The target is the bacterial large ribosomal subunit protein uL24.

Target sequence: MLGFSLNVKKNDQVAVITGKDKGKQGKVLRILRAKGKVIIEGVNQKKKHSRPTGKNPQGGIIEIDAPIHISNVMVICPNCSKLTRIGKKFLGNGKKVRICKKCQEVIEK

Starting antibody Fv: VH: QVQLVQSGAEVKKPGASVKVSCKASGYTSLVRVFHWVRQAPGQGLEWMGRIIFQMDITKYAPRLQDRVTMTRDTSTSTVYMELSSLRSEDTAVYYCARSYAGIPDGDYVWGQGTTVTVSS VL: DVVMTQSPLSLPVTLGQPASISCKSSQSIDPNDPLNILNWFQQRPGQSPRRLIYKISNRASGVPDRFSGSGSGTDFTLKISRVEAEDVGVYYCMQEYLGIGTFGQGTRLEIK

Folding the sequences together gives this model.
């Protein structure tokens, strides 16, 4: 997934469209560009042993939101409220903006 | 069982503002779209606008966009509709309703309605 | 602006007989276009509305199978195969297009 998959940004609301978490929705917390993956709040949760540290002296088992491949998600468009792929467009002033492929409107942020 | 509970009835004078609340019960990670719809006495339903709860993004009916404001409070799962510069024709029952973004077969539920009366 | 026009506005029906309500949209609705959703709502006397049909022809959960929706382009129909006493109320079509909702005027269904 090249180009379109990397149009997802932190804080986008997305839905998982395939795999074991299909149908879940959440906010994008982090984008791992080199791997083509994203971390989504509440999606692909895994248990991890956390060793005692200065910041977490208790340690123990915690849940983390593990990365998933960006091809498994679609963005929820703030303009039309539908699941969409994201395109790019250059404005007259040279700025690059994201476009909802379904309604063709600019996606803020 | 998801319920939408709205604030109580209000009586207002022309020129004032009214703010109606709609509280959703139950937790969900699904993106919620809250609609506001009003119904004047003996009349049909009029869509006023909607707010996408998680995104805090609004769209308003063009006829009302200069007078309506929709907001939300994530800590209480509550949405608000404020209508300013009230007139007698704004007398209506105001409903909130909730759909899910990107899930057309998801639940579509309505609050009980809030009567707003605008009279001098 | 989208305009939704319903006919008839008043529909007296004999119990057990079919009923049909028409809805015309000023904006064409492709049934496969997720941006353009046609819904039908029922409002019984003194109650909040409830959704009967979404996406032109799909019954919402708990809606009896005597209700059906159909149509394409600008013309849509809600049918009740056999009207029951509990079906009394006002029926609204509603188009959701580009995040904007628009209701028809409503059709009042009454028992003769």
């Amino acid at each position: 997934m090249l180009g379109f998959s990397l149009n997802v940004k932190k804080n986008d609301q997305v839905a998982v469209i395939t795999g074991k978490d299909k149908g879940k929705q959440g906010k994008v917390l982090r984008i791992l560009r080199a791997k083509g993956k994203v971390i989504i709040e509440g999606v692909n949760q895994k248990k991890k042993h956390s060793r005692p540290t200065g910041k977490n002296p208790q340690g123990g088992i915690i849940e983390i939101d593990a990365p998933i491949h960006i091809s498994n998600v679609m963005v929820i468009c703030p303009n039309c409220s539908k699941l969409t792929r994201i395109g790019k467009k250059f404005l007259g002033n040279g700025k690059k903006v994201r476009i909802c492929k379904k309604c063709q409107e600019v996606i803020e942020k | 069982q998801v319920q939408l509970v709205q604030s109580g009835a209000e009586v207002k004078k022309p020129g004032a503002s009214v703010k109606v609340s709609c509280k959703a019960s139950g937790y969900t990670s699904l993106v919620r779209v809250f609609h506001w719809v009003r119904q004047a006495p003996g009349q049909g339903l009029e869509w006023m606008g909607r707010i996408i709860f998680q995104m805090d993004i609004t769209k308003y009916a063009p006829r009302l966009q200069d007078r309506v404001t929709m907001t939300r409070d994530t800590s209480t799962s509550t949405v608000y509709m404020e209508l300013s510069s009230l007139r007698s024709e704004d007398t209506a029952v105001y409903y909130c309703a909730r759909s899910y973004a990107g899930i057309p077969d998801g639940d579509y539920v309505w609050g009980q309605g809030t009567t707003v009366t605008v009279s001098s | 602006d989208v305009v939704m026009t319903q006919s008839p506005l008043s529909l007296p029906v004999t119990l057990g007989q079919p009923a049909s309500i028409s809805c015309k949209s000023s904006q064409s609705i492709d049934p496969n276009d997720p941006l353009n959703i046609l819904n039908w709502f029922q409002q019984r006397p003194g109650q909040s509305p409830r959704r009967l049909i979404y996406k032109i022809s799909n019954r919402a959960s708990g809606v009896p199978d005597r209700f059906s929706g159909s149509g394409s382009g600008t013309d849509f129909t809600l049918k009740i195969s056999r009207v029951e006493a509990e079906d009394v109320g006002v029926y609204y079509c509603m188009q959701e297009y580009l995040g904007i909702g628009t209701f028809g005027q409503g059709t009042r269904l009454e028992i003769k």

Every structure and binding outcome we discuss is a model's prediction, not a measurement.

## Round 1: heavy-chain I103T

Numbering each chain sequentially, we begin with heavy-chain I103T in CDR-H3, and predicted binding is essentially unchanged. The isoleucine only grazes target Q25, and so does the smaller, more polar threonine. So slight a contact probably gives the target little reason to prefer either. The starting antibody remains our working design.

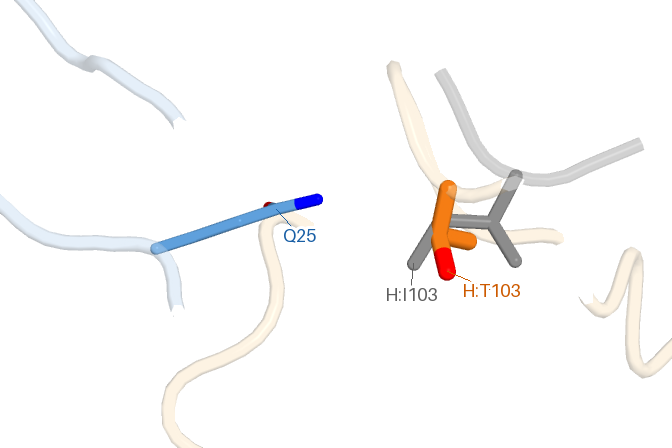
Heavy-chain I103T beside target Q25, with the old side chain in gray, the new one in orange and the target in blue. These views use one predicted model apiece and draw its polar contacts as dashes; the text goes by what most predictions agree on, which may be fewer bonds.

## Round 2: heavy-chain Q54Y

Next comes heavy-chain Q54Y in CDR-H2, and predicted affinity decreases sharply. The glutamine just brushes target Q13. With tyrosine, the model cannot settle on a placement for the antibody, so we have no new contacts to read. A rigid aromatic ring may be hard to accommodate here. We keep glutamine.

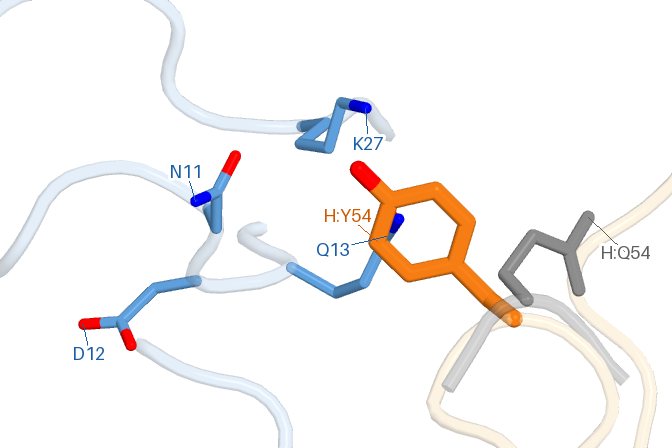
Heavy-chain Q54Y laid onto the earlier design's pose, with target N11, D12, Q13 and K27.

## Round 3: heavy-chain Q54K

At the same position, heavy-chain Q54K is expected to reduce affinity. Glutamine's faint contact with target Q13 again gives way to an uncertain complex. Lysine is flexible and charged, so ring bulk cannot explain both results. The site may prefer a neutral amide, though the contacts do not show why. Glutamine stays.

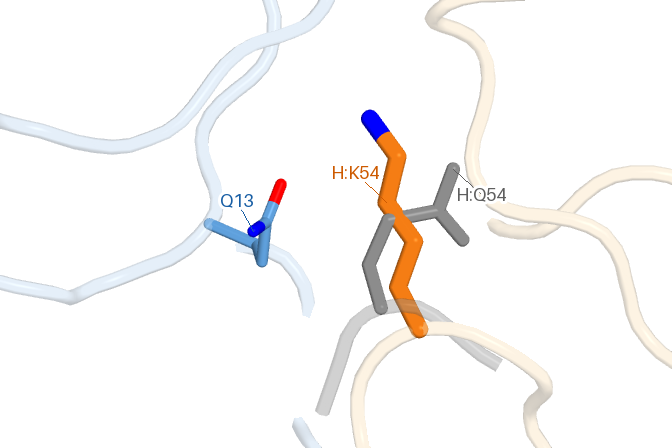
Heavy-chain Q54K near target Q13.

## Round 4: heavy-chain A101Q

With heavy-chain A101Q in CDR-H3, the antibody is far less likely to bind, by the model. The alanine rests against target S81 while its backbone hydrogen-bonds to target Q25. The glutamine variant cannot be placed reliably. Perhaps the loop lies too close to the target to admit a longer side chain, and we retain alanine.

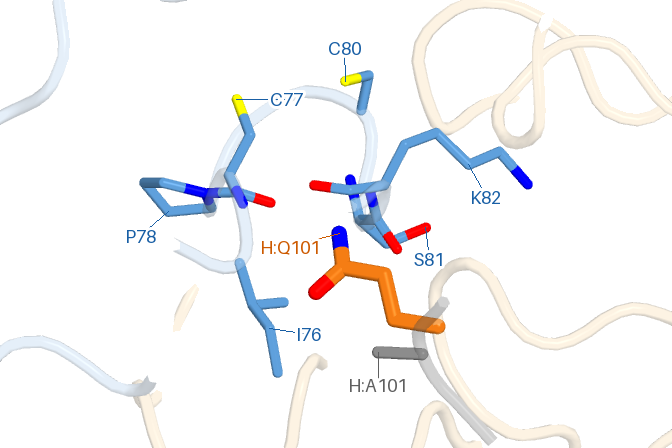
Heavy-chain A101Q laid onto the earlier design's pose, with target I76, C77, P78, C80, S81 and K82.

## Round 5: light-chain L98V

Now take light-chain L98V in CDR-L3: predicted affinity increases. Leucine and valine both make nonpolar contact with target C103, while elsewhere heavy-chain I52 loses touch with target S81. The shorter valine may fit more comfortably against this target loop, although the contacts alone do not explain the gain. The substitution enters the working design.

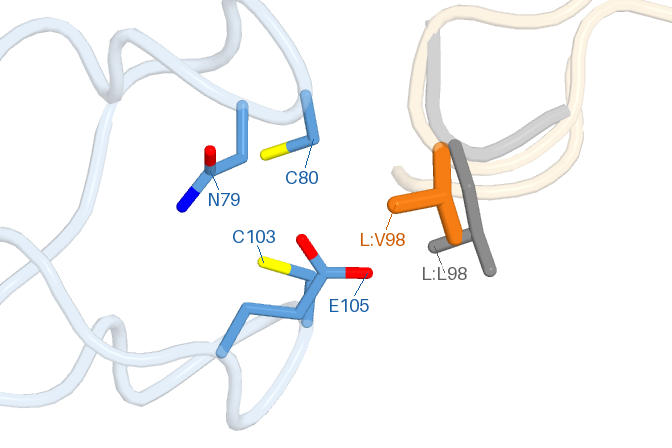
Light-chain L98V among target N79, C80, C103 and E105.

## Round 6: heavy-chain I57A

Back in CDR-H2, heavy-chain I57A is expected to enhance affinity. Alanine still reaches target P78, as isoleucine does, and heavy-chain I52 regains its contact with target S81. A methyl group seems sufficient against the proline ring, and shedding the extra bulk may let neighboring residues settle. We carry this substitution forward too.

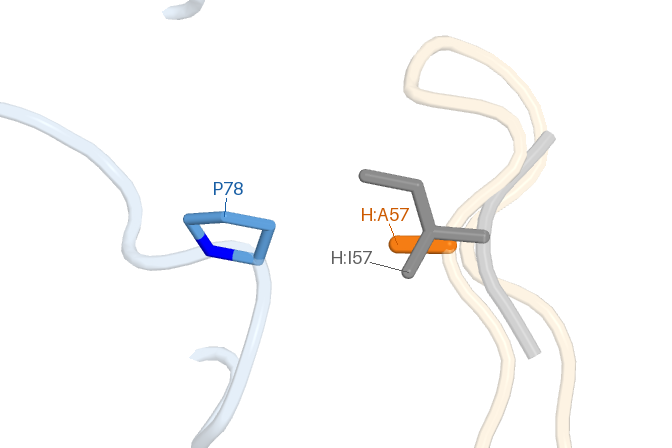
Heavy-chain I57A next to target P78.

## Round 7: light-chain I37D

For light-chain I37D in CDR-L1, predicted binding is improved. Isoleucine hardly reaches target K82, whereas aspartate forms a salt bridge with it. A hydrocarbon has nothing to offer the lysine's positive charge, so supplying a negative partner is the likely source of the gain. Aspartate joins the working design.

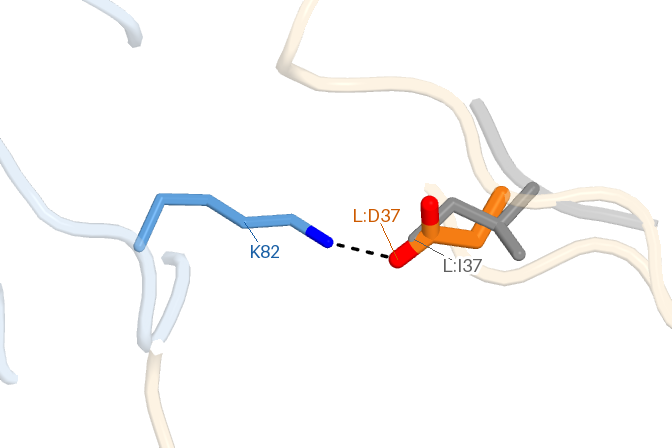
Light-chain I37D with target K82.

## Round 8: heavy-chain I52L

Heavy-chain I52L, in CDR-H2, leaves predicted binding about the same. Both isomers lie against target P78 and S81. Elsewhere, heavy-chain S29 gains a hydrogen bond to the backbone of target Q25, but heavy-chain V31 loses its packing against that residue, and heavy-chain K59 loses its hydrogen bond to target N79. These shifts may roughly cancel. We stay with isoleucine.

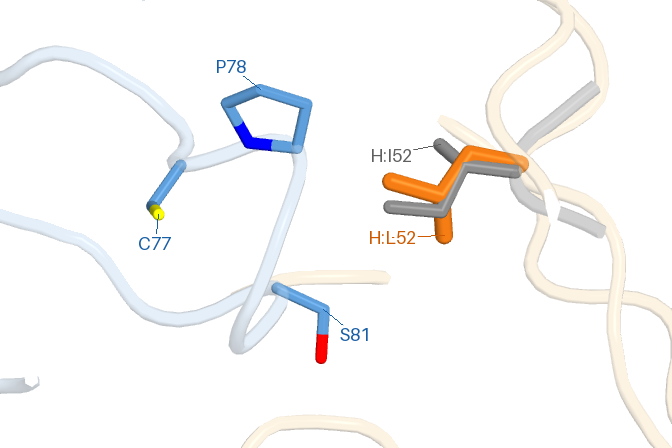
Heavy-chain I52L beside target C77, P78 and S81.

## Round 9: light-chain G99F

When we turn to light-chain G99F in CDR-L3, predicted affinity decreases. Glycine only skims target N79 and C80, while phenylalanine presses against both and reaches target C103 and E105. But look at the other binder residues. Heavy-chain K59 loses its hydrogen bond to target N79 and its salt bridge with target E105, and light-chain V98 leaves target C103. The ring appears to displace more useful interactions than it adds, so glycine stays.

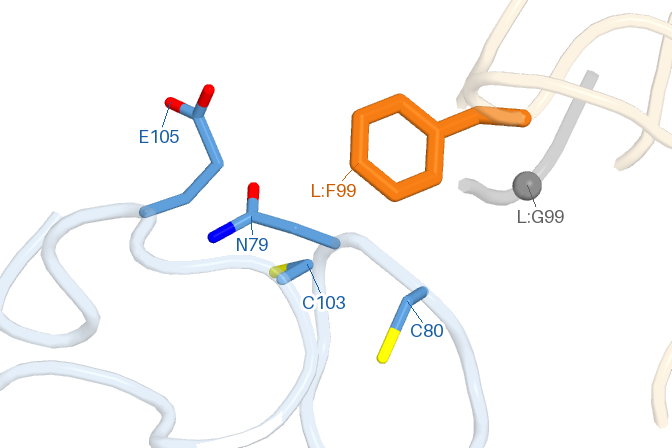
Light-chain G99F among target N79, C80, C103 and E105.

## Round 10: heavy-chain K59E

Heavy-chain K59E in CDR-H2 is expected to reduce affinity greatly. The lysine lies along target N79, hydrogen-bonds to its backbone and pairs with target E105. With glutamate, the model finds no dependable arrangement. Reversing the charge removes a hydrogen-bond donor and would bring two acids together, which plausibly explains the drop. We keep lysine.

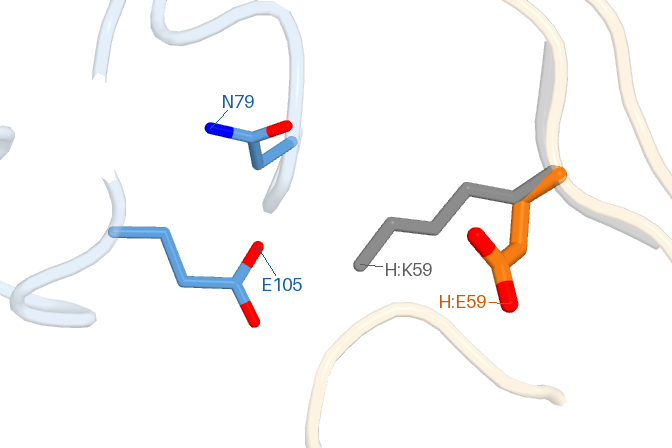
Heavy-chain K59E laid onto the earlier design's pose, with target N79 and E105.

## Round 11: heavy-chain V31K

In CDR-H1 we have heavy-chain V31K, and predicted binding is strongly reduced. Valine nestles against Q13, Q25 and I76 on the target's strands, and its backbone hydrogen-bonds to that same Q25. The lysine variant's placement is uncertain. A long, charged side chain is probably a poor replacement for a compact, nonpolar one on this patch. Valine remains.

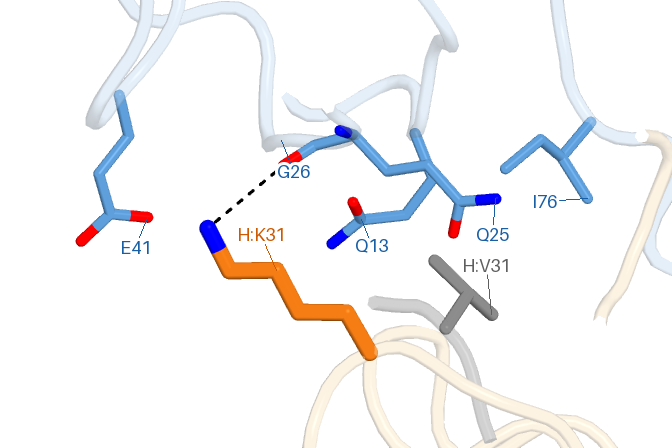
Heavy-chain V31K with target Q13, Q25, G26, E41 and I76.

## Round 12: light-chain G99L

Light-chain G99L in CDR-L3 makes the antibody much less likely to bind, by the model. In place of glycine's faint contacts, leucine meets target C80 and S81, and light-chain V98 also reaches target C80. Meanwhile, heavy-chain R50 loses its hydrogen bond to target P78, heavy-chain A57 leaves that proline, and heavy-chain I52 leaves target S81. As with phenylalanine, added bulk seems to disturb the heavy chain's contacts. We retain glycine.

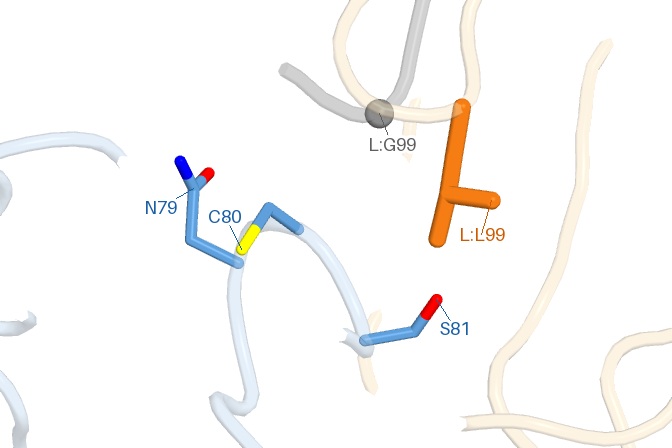
Light-chain G99L near target N79, C80 and S81.

## Round 13: heavy-chain G102Q

With heavy-chain G102Q in CDR-H3, predicted affinity decreases steeply. Glycine shares a backbone-to-backbone hydrogen bond with target S81. Glutamine gives that up, instead touching target K82 and L83 and hydrogen-bonding to the latter's backbone. Heavy-chain A101 also loses its contact with target S81, which suggests that the loop shifts to make room. The working design is unaltered.

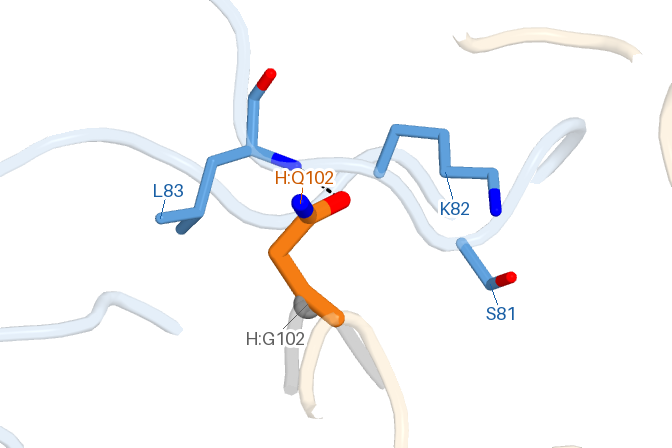
Heavy-chain G102Q alongside target S81, K82 and L83.

## Round 14: heavy-chain M55S

Consider heavy-chain M55S in CDR-H2: predicted binding is greatly reduced. Methionine spans target Q13, I76 and P78, while serine reaches only the proline, adding a hydrogen bond to its backbone. Heavy-chain R50 and K59 lose hydrogen bonds to target P78 and N79, respectively, and light-chain V98 leaves target C103. The new polar contact apparently cannot replace methionine's long, nonpolar reach. Methionine stays.

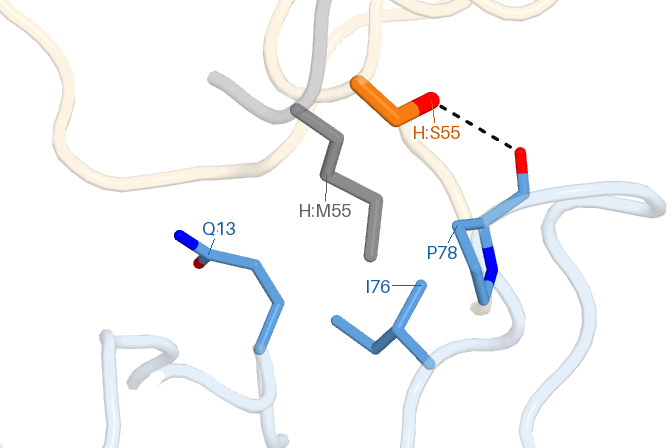
Heavy-chain M55S with target Q13, I76 and P78.

## Round 15: heavy-chain G102Y

Returning to CDR-H3, heavy-chain G102Y is expected to reduce affinity. Tyrosine leans on target L83 but lacks glycine's backbone hydrogen bond with target S81. Target Q25 also loses its packing against heavy-chain V31 and its hydrogen bond with heavy-chain A101. Again, a side chain here seems to unsettle nearby contacts, and we keep glycine.

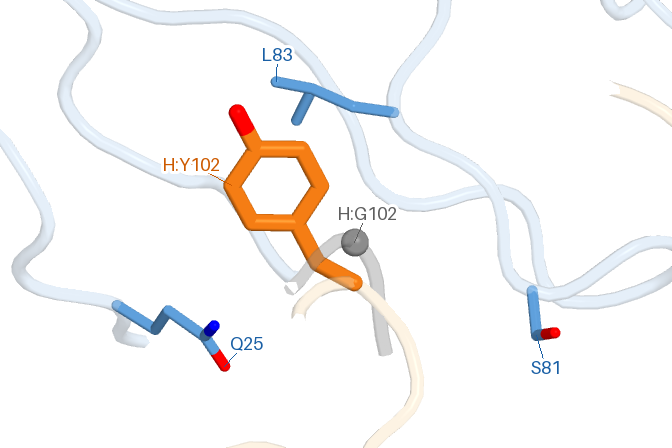
Heavy-chain G102Y near target Q25, S81 and L83.

## Round 16: heavy-chain G102N

What about heavy-chain G102N? Predicted affinity decreases. Asparagine preserves glycine's backbone bond with target S81, touches target K82 and L83, and hydrogen-bonds to the latter's backbone. Yet heavy-chain A101 loses its bond to target Q25. Every substitution tried here costs that alanine a contact, so glycine's value may lie in keeping its neighbor seated. Glycine remains.

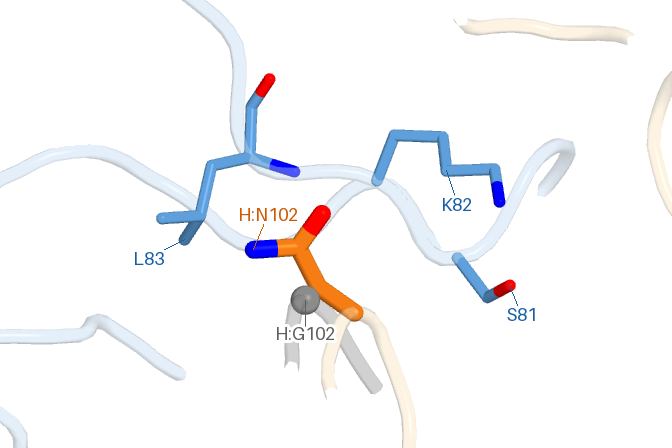
Heavy-chain G102N beside target S81, K82 and L83.

## Round 17: light-chain V98W

Light-chain V98W in CDR-L3 leaves the antibody less likely to bind, by the model. Tryptophan touches target C103 just as valine does, so the contacts offer no explanation. Since valine outperforms both leucine and tryptophan, we can tentatively infer a preference for a compact side chain. We keep valine.

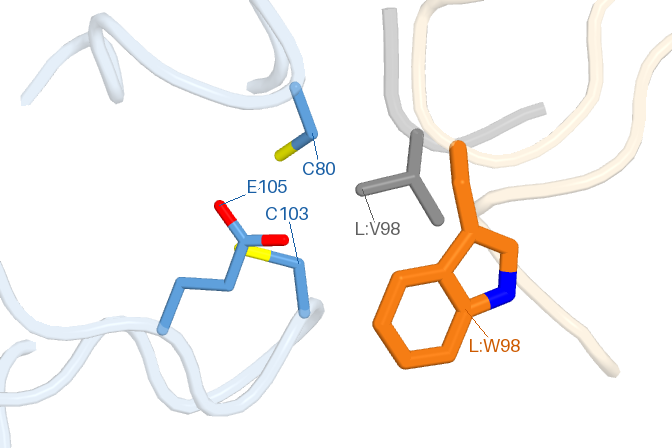
Light-chain V98W with target C80, C103 and E105.

## What the predictions favor

The best design overall carries light-chain L98V, heavy-chain I57A and light-chain I37D. Its predicted binding is greatly improved over the start, and the model is confident about its interface.

Final antibody Fv: VH: QVQLVQSGAEVKKPGASVKVSCKASGYTSLVRVFHWVRQAPGQGLEWMGRIIFQMDATKYAPRLQDRVTMTRDTSTSTVYMELSSLRSEDTAVYYCARSYAGIPDGDYVWGQGTTVTVSS VL: DVVMTQSPLSLPVTLGQPASISCKSSQSIDPNDPLNDLNWFQQRPGQSPRRLIYKISNRASGVPDRFSGSGSGTDFTLKISRVEAEDVGVYYCMQEYVGIGTFGQGTRLEIK

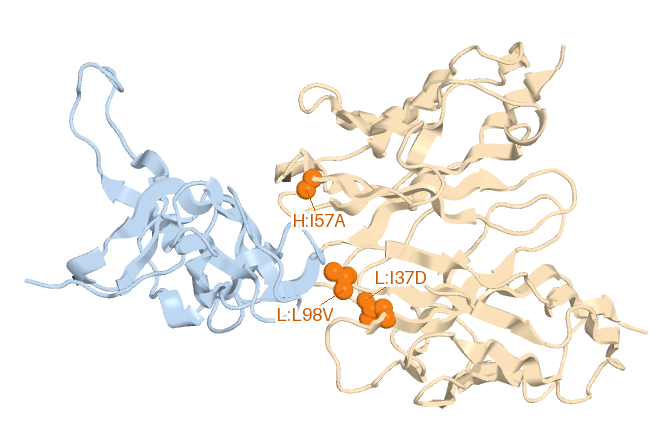
The whole final complex, with the target in pale blue, the binder in pale orange and side chains that differ from the start as orange spheres.

So what does this target want? The predictions favor nonpolar side chains of the appropriate length: compact heavy-chain V31 against target Q13, Q25 and I76, and longer heavy-chain M55 stretching across to target P78. Beside that proline, heavy-chain position 52 accepts isoleucine or leucine, and position 57 prefers alanine to isoleucine. Valine suits light-chain position 98, against target C103.

They also favor complementary charges, with light-chain D37 facing target K82 and heavy-chain K59 facing target E105, while heavy-chain R50 and K59 donate hydrogen bonds to the target loop's backbone.

Finally, they favor keeping heavy-chain A101 and G102 and light-chain G99 small, and retaining glutamine at heavy-chain position 54. By the model, we should avoid lysine at heavy-chain position 31, serine at 55 and a reversed charge at 59, along with bulk that gains contacts at its neighbors' expense.